Q: A phenylalanine sits on a target helix, close to a tryptophan and several leucines. The target is the condensin complex subunit 1 C-terminal domain-containing protein of Araneus ventricosus, and the binder is a 63-residue minibinder.

Target: MTITLFVLASRDTNIIVRKQIIQSLTNILETYPDNPKAQECWLKCVFPLVQDPENTVQAKVLGVVEEKFLQNMLSDRNEEREALFLLLEKLAHGEYLPYQRYLRKAFKCWQNEKKLK

Starting binder: MERELTEREREIEARIEALYEEAMGHRIDPRAREAFLRMYFLAGGSIALMKELLRRVVARAFR

The two are predicted to dock like this:
């Protein structure tokens, strides 16, 4: 299955399809954390769904973003830590510069979550 | 001008170290410190957001 088919699934009108692709591509990235293609698929298909209009899809994306960007910072596995740096490098330069807004959206959502006292 | 940017980065690293040590009770690993620094700038350079990120990481580490 090509990246194009993954992009189409991530934008499917059916909420179940969007949730399934989020989980599938995240599982692939967990299996191959430093693989450039797995990272590309995840960034193009999953990351933008942090802004998904359906709250349950958005919540699912926020969970996997927390895993990939926050939890991996302290991972005992060197592969997971280095994969995080590769993702951060992609967001800092080039094609994925506009994707920084998705990370900032995630931060704002997490900050609002804790606004209750 | 280059020195000013480097000094700002050092200031933020020091704040990350202080916040992490306060929360965790031990020194931050240099690789983790670098990741927090990169996320700080990607998040728009807000100490308030950095504190929230650290709190979430700490909460997950201790459950």
């Amino acid at each position: 299955m090509t990246i194009t088919l993954f992009v189409l699934a991530s934008r499917d009108t059916n909420i179940i399809v969007r949730k399934q692709i989020i989980q599938s591509l995240t599982n692939i990235l967990e299996t191959y954390p430093d693989n450039p293609k797995a990272q590309e698929c995840w960034l193009k298909c999953v990351f933008p769904l942090v802004q998904d209009p359906e709250n349950t899809v958005q919540a699912k994306v926020l969970g996997v973003v927390e895993e990939k960007f926050l939890q991996n910072m302290l991972s005992d596995r060197n592969e997971e830590r280095e994969a995080l740096f590769l993702l951060l490098e992609k967001l800092a330069h080039g094609e994925y510069l506009p994707y920084q807004r998705y990370l900032r959206k995630a931060f704002k959502c997490w900050q609002n979550e804790k606004k209750l006292k | 001008m280059e020195r000013e940017l480097t000094e700002r980065e050092r200031e933020i690293e020091a704040r990350i170290e202080a916040l992490y040590e306060e929360a965790m009770g031990h020194r931050i690993d240099p690789r983790a410190r670098e990741a927090f620094l990169r996320m700080y700038f990607l998040a728009g350079g807000s100490i308030a957001l950095m504190k929230e990120l650290l709190r979430r990481v700490v909460a997950r580490a201790f459950r």

How do they meet?

A: All structures and outcomes here are computed, not measured. That phenylalanine, target F107, lies in a hydrophobic patch with L70, M73, L88 and W110, covered by the binder's second and third helices. At the edges, binder arginines pair with target glutamates. Every residue discussed from 66 upward is the target's; lower numbers are the binder's.

Q: What does A43E do, in the second helix?

A: It brings a predicted loss. A43 rests against target F107, whereas with glutamate the complex cannot be modelled reliably. A larger, charged side chain probably fits poorly beside that ring. The starting design remains the running best.

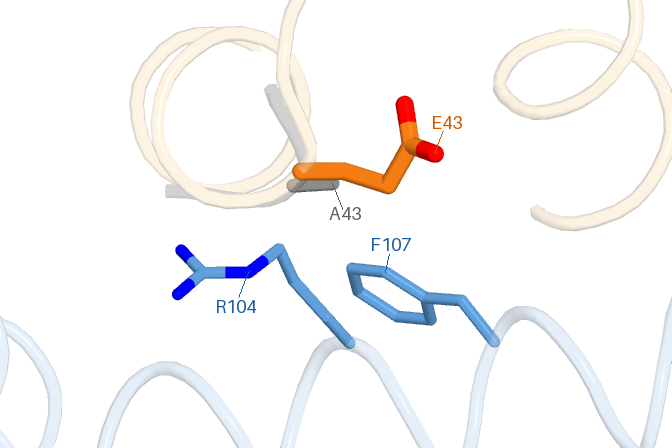
A43E beside target R104 and F107, with the old side chain gray, the new one orange and target residues blue. These views use one predicted model apiece and draw its polar contacts as dashes; the text counts only contacts that most of the models share.

Q: And M39I, one turn earlier?

A: Predicted affinity increases, making this the running best. Isoleucine keeps methionine's contacts with target F69, L70, L88 and F107 but gives up M73, which binder V57 now reaches. A shorter, less flexible side chain may seat the helix more neatly in the patch.

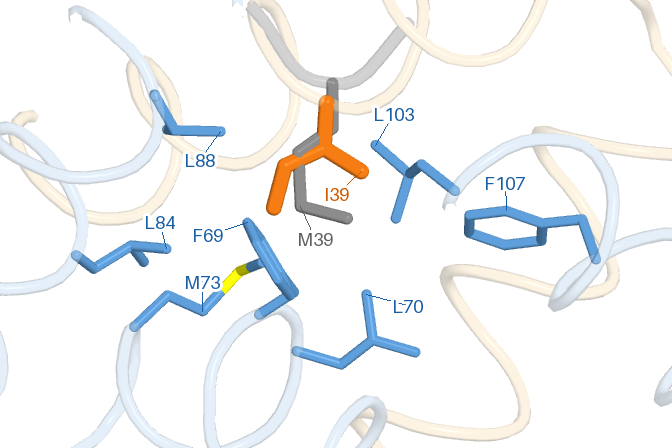
M39I among target F69, L70, M73, L88 and F107.

Q: What about I39M/R60A?

A: The pair scores below the running best. Methionine regains target M73 but misses F107, and alanine, in the third helix, loses R60's hydrogen bond to Q71. The previous round already favors isoleucine, so the share due to R60A is unclear.

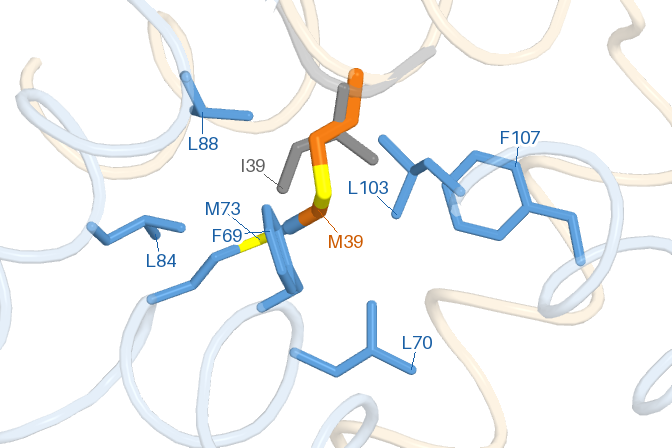
I39M among target F69, L70, M73, L88 and F107.

Q: How does I39F fare?

A: It is a much poorer predicted binder. No dependable arrangement emerges to replace isoleucine's contacts. Being hydrophobic is apparently not enough: a rigid ring may be too bulky between target L88 and F107.

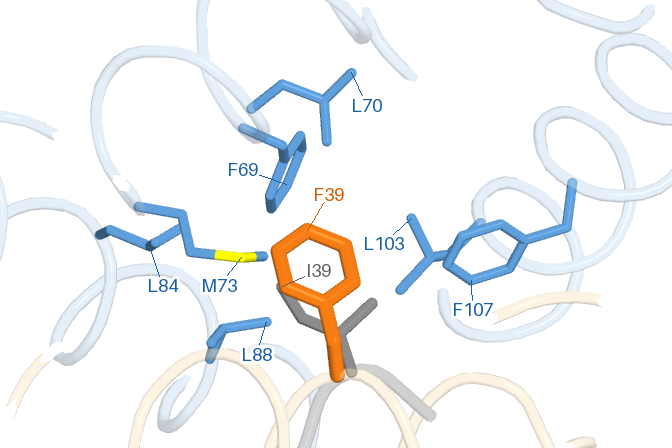
I39F with target F69, L70, L88 and F107.

Q: What comes of E2R/L49V?

A: A large predicted gain, and both edits join M39I in the running best. Loop position 2 has no lasting target contact either way, and valine in the third helix touches F107 just as leucine does. A snugger fit or the shift in charge could matter, but the contacts don't say which.

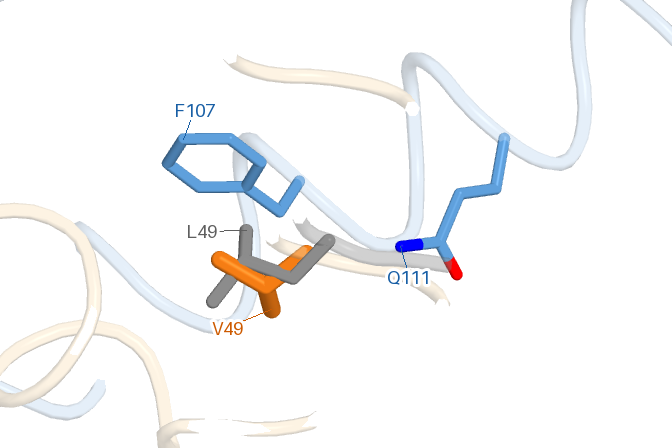
L49V near target F107 and Q111.

Q: And R31E/R60L?

A: Predicted affinity is essentially unchanged, so neither is kept. Position 31, in the second helix, swaps a salt bridge with target E82 for one with R81. Position 60 moves from Q71 and L74 to E66, L70 and Q71. The new contacts may simply offset the old.

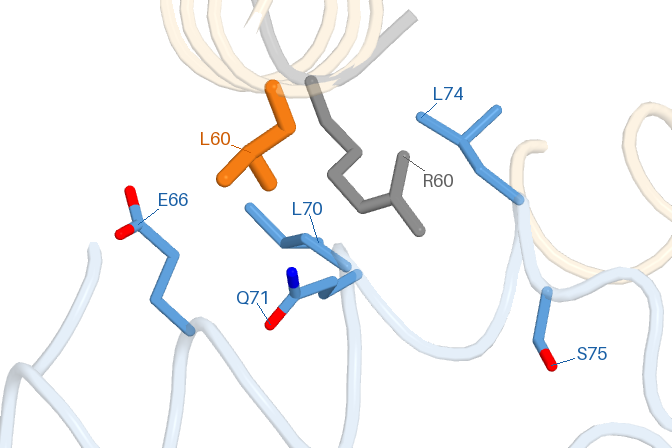
R60L with target E66, L70, Q71 and L74.

Q: What happens with Y20H/L42Y?

A: Predicted affinity decreases sharply. Position 20, in the first helix, only grazes target L74 either way. L42 touches Q100 and makes a backbone hydrogen bond to R104; tyrosine instead bonds to L88's backbone and reaches L91 and L103 too. Binder I39 loses L88, so the ring may disturb the central packing, though neither edit is isolated.

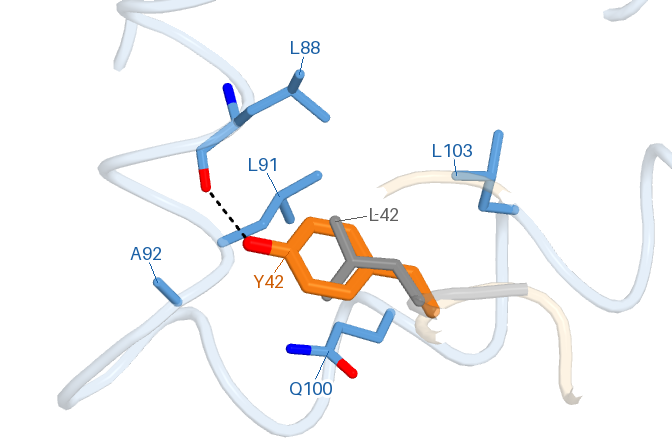
L42Y among target L88, L91, Q100 and L103.

Q: How about P30E/R31E?

A: This is a poorer predicted binder. E31 again pairs with target R81, and position 30 makes no stable contact before or after. Binder A32 and A35 lose M73, perhaps because replacing proline alters the start of the second helix.

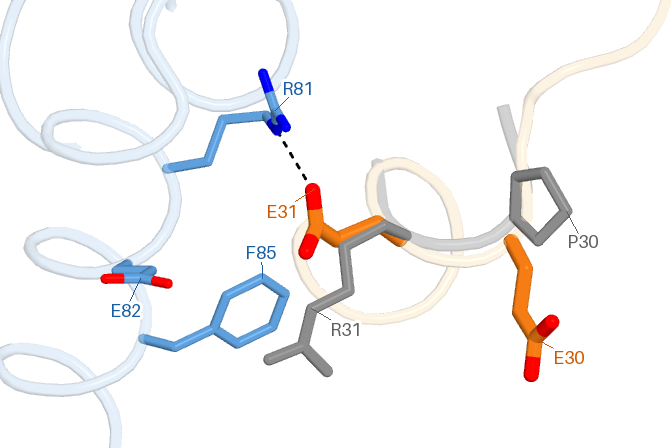
P30E/R31E near target R81, E82 and F85.

Q: And F36M, further along that helix?

A: It scores far below the running best. Both side chains touch target M73, but binder A32 and A35 lose their contact with it, despite new contacts elsewhere. The flat ring may organize this area in a way flexible methionine cannot.

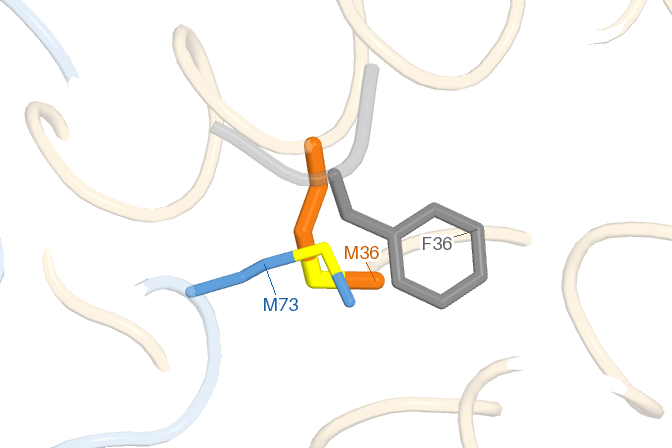
F36M beside target M73.

Q: What does A14E/V49L give?

A: A large predicted loss. Position 14, in the first helix, stays clear of the target, and leucine touches F107 as valine does. Binder A35 loses M73, and R56 no longer lies against E66. Valine outscores leucine in both comparisons, which suggests it suits position 49, but a second edit is present each time.

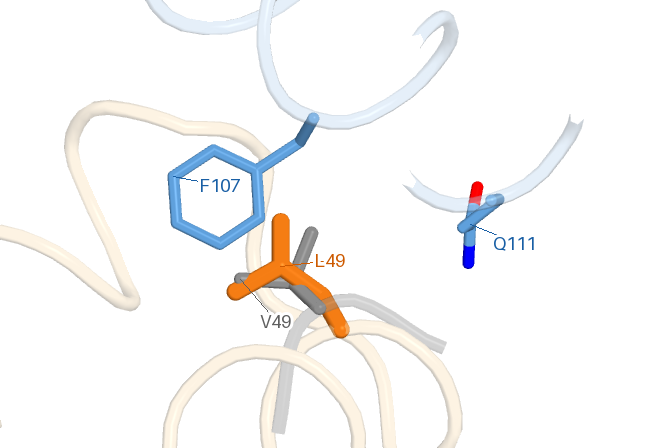
V49L near target F107 and Q111.

Q: What about A61R, near the binder's end?

A: Predicted affinity decreases steeply. Alanine just brushes target L74, while arginine lies against it. The closer contact may be unwelcome because it brings a long, charged side chain to a nonpolar one.

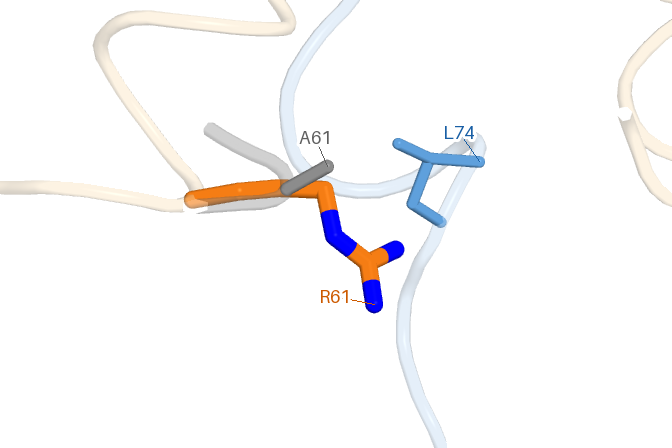
A61R beside target L74.

Q: And R60L alone?

A: It scores level with the running best and is not adopted. Leucine again trades target L74 for E66 and L70 while keeping Q71. Arginine's charge therefore seems dispensable here.

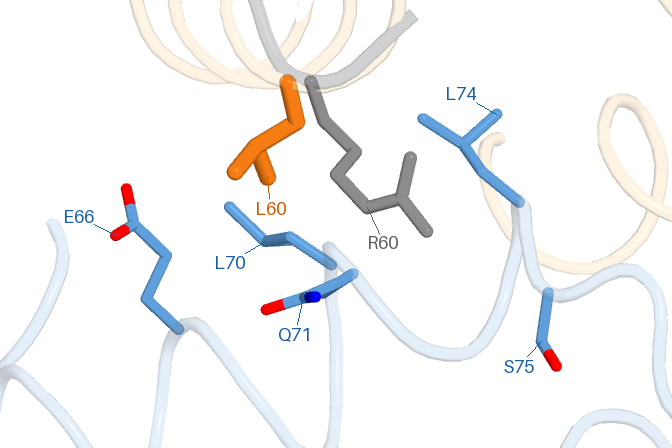
R60L with target E66, L70, Q71 and L74.

Q: How does A61Y compare?

A: It is a predicted loss. Tyrosine finds no lasting target contact in place of alanine's light touch on L74, and binder A35 loses M73. Since arginine also scores below alanine, size may matter here as well as charge.

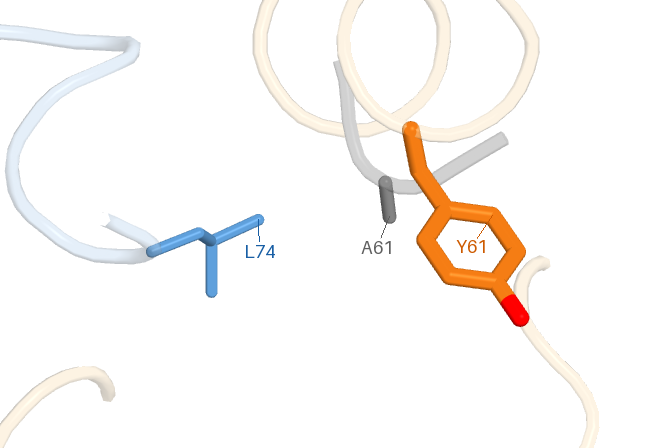
A61Y near target L74.

Q: What about R31E alone?

A: Predicted affinity holds steady, and R31 stays. The salt bridge moves from target E82 to R81 while F85 remains in contact, so either charge finds a partner. This points to P30E as the likely cause of the loss with P30E/R31E.

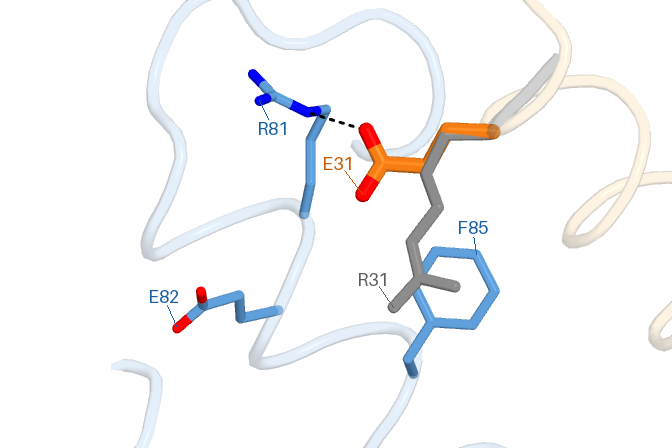
R31E with target R81, E82 and F85.

Q: And F36Y?

A: That makes a far poorer predicted binder. Tyrosine touches target M73 just as phenylalanine does, so the contacts offer no explanation. The added hydroxyl may be costly in nonpolar surroundings; with F36M, it suggests a need for a plain aromatic ring.

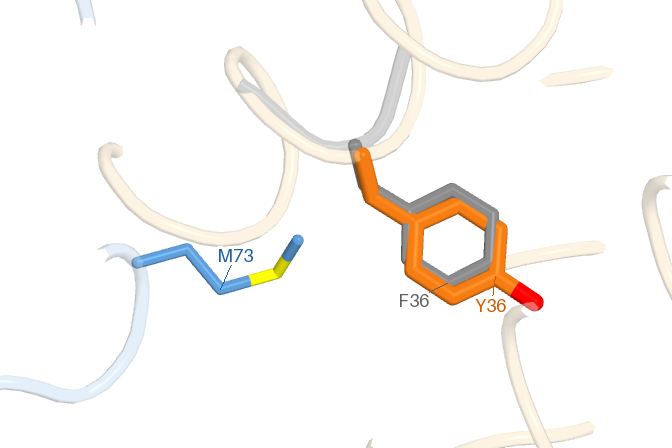
F36Y beside target M73.

Q: What follows from R31E/E34D?

A: There is no clear predicted change, and the running best stands. E31 pairs with target R81, and aspartate keeps E34's contact with F85. This part of the second helix seems to tolerate a shorter acid.

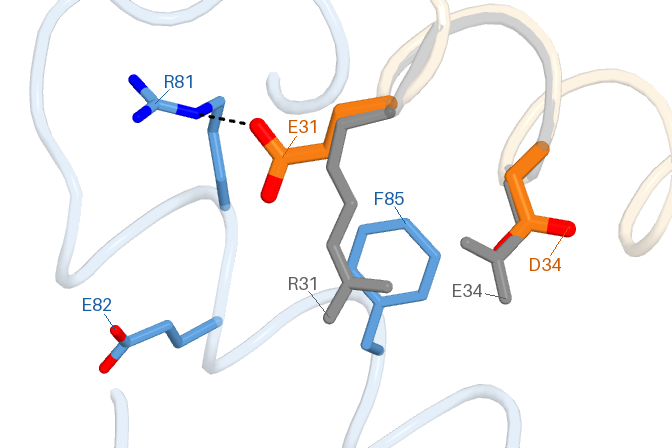
R31E/E34D with target R81, E82 and F85.

Q: And E34N/A35M?

A: The result is a large predicted loss. E34 touches target F85, and A35 fits against M73 and F85, but the variant has no reliably modelled placement. Methionine may overfill alanine's space, although removing the charge at 34 could also contribute.

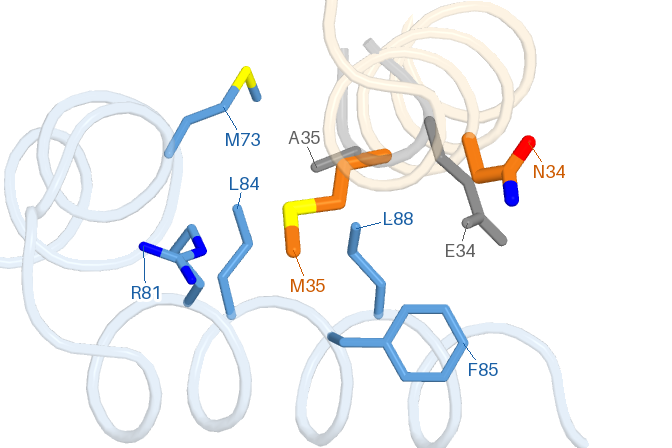
E34N/A35M near target M73, L84, F85 and L88.

Q: What does Y20F/E52D do?

A: It scores well below the running best. Y20 skims target L74, and E52, in the third helix, lies along F107 and W110; after the edits, the binder's position is uncertain. Aspartate has less reach and favors helices less, but the missing tyrosine hydroxyl could matter too.

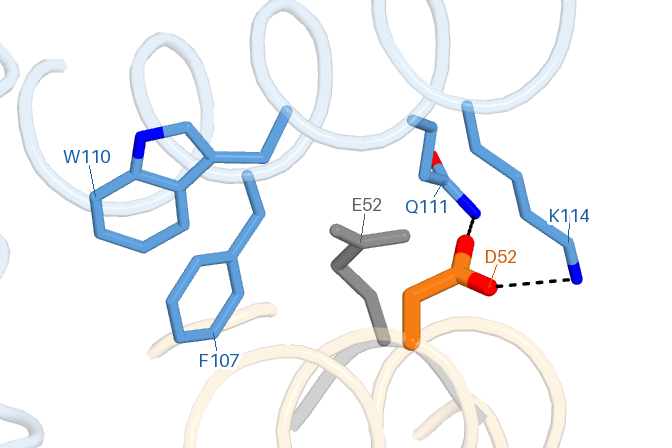
E52D near target F107, W110, Q111 and K114.

Q: Which design comes out best overall?

A: E2R/M39I/L49V, a much better predicted binder than the start, with a confidently modelled interface.

Final binder: MRRELTEREREIEARIEALYEEAMGHRIDPRAREAFLRIYFLAGGSIAVMKELLRRVVARAFR

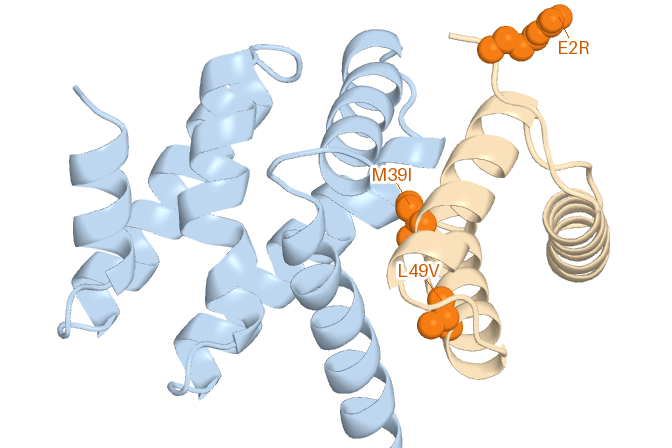
The final complex, with the target pale blue, the binder pale orange and the side chains that differ from the start as orange spheres.

Q: What does this target want from a binder?

A: The predictions favor compact nonpolar side chains around target F107: isoleucine at 39, alanine at 43 and probably valine at 49, whose effect is not separated from those of its companion edits. Against target M73 they favor phenylalanine at 36, and probably a small residue at 35.

Binder L42, E52, L53 and V57 fill out the modelled interface, while R38 pairs with target E89, and R56 with E66 and E113, though none is tested alone. The edges are more forgiving: position 31 accepts either charge, 34 either acid, and 60 arginine or leucine.

The predictions disfavor a ring at 39, glutamate at 43, methionine or tyrosine at 36, bulky residues at 61 and probably glutamate in place of P30. Fit appears to matter more than extra contact.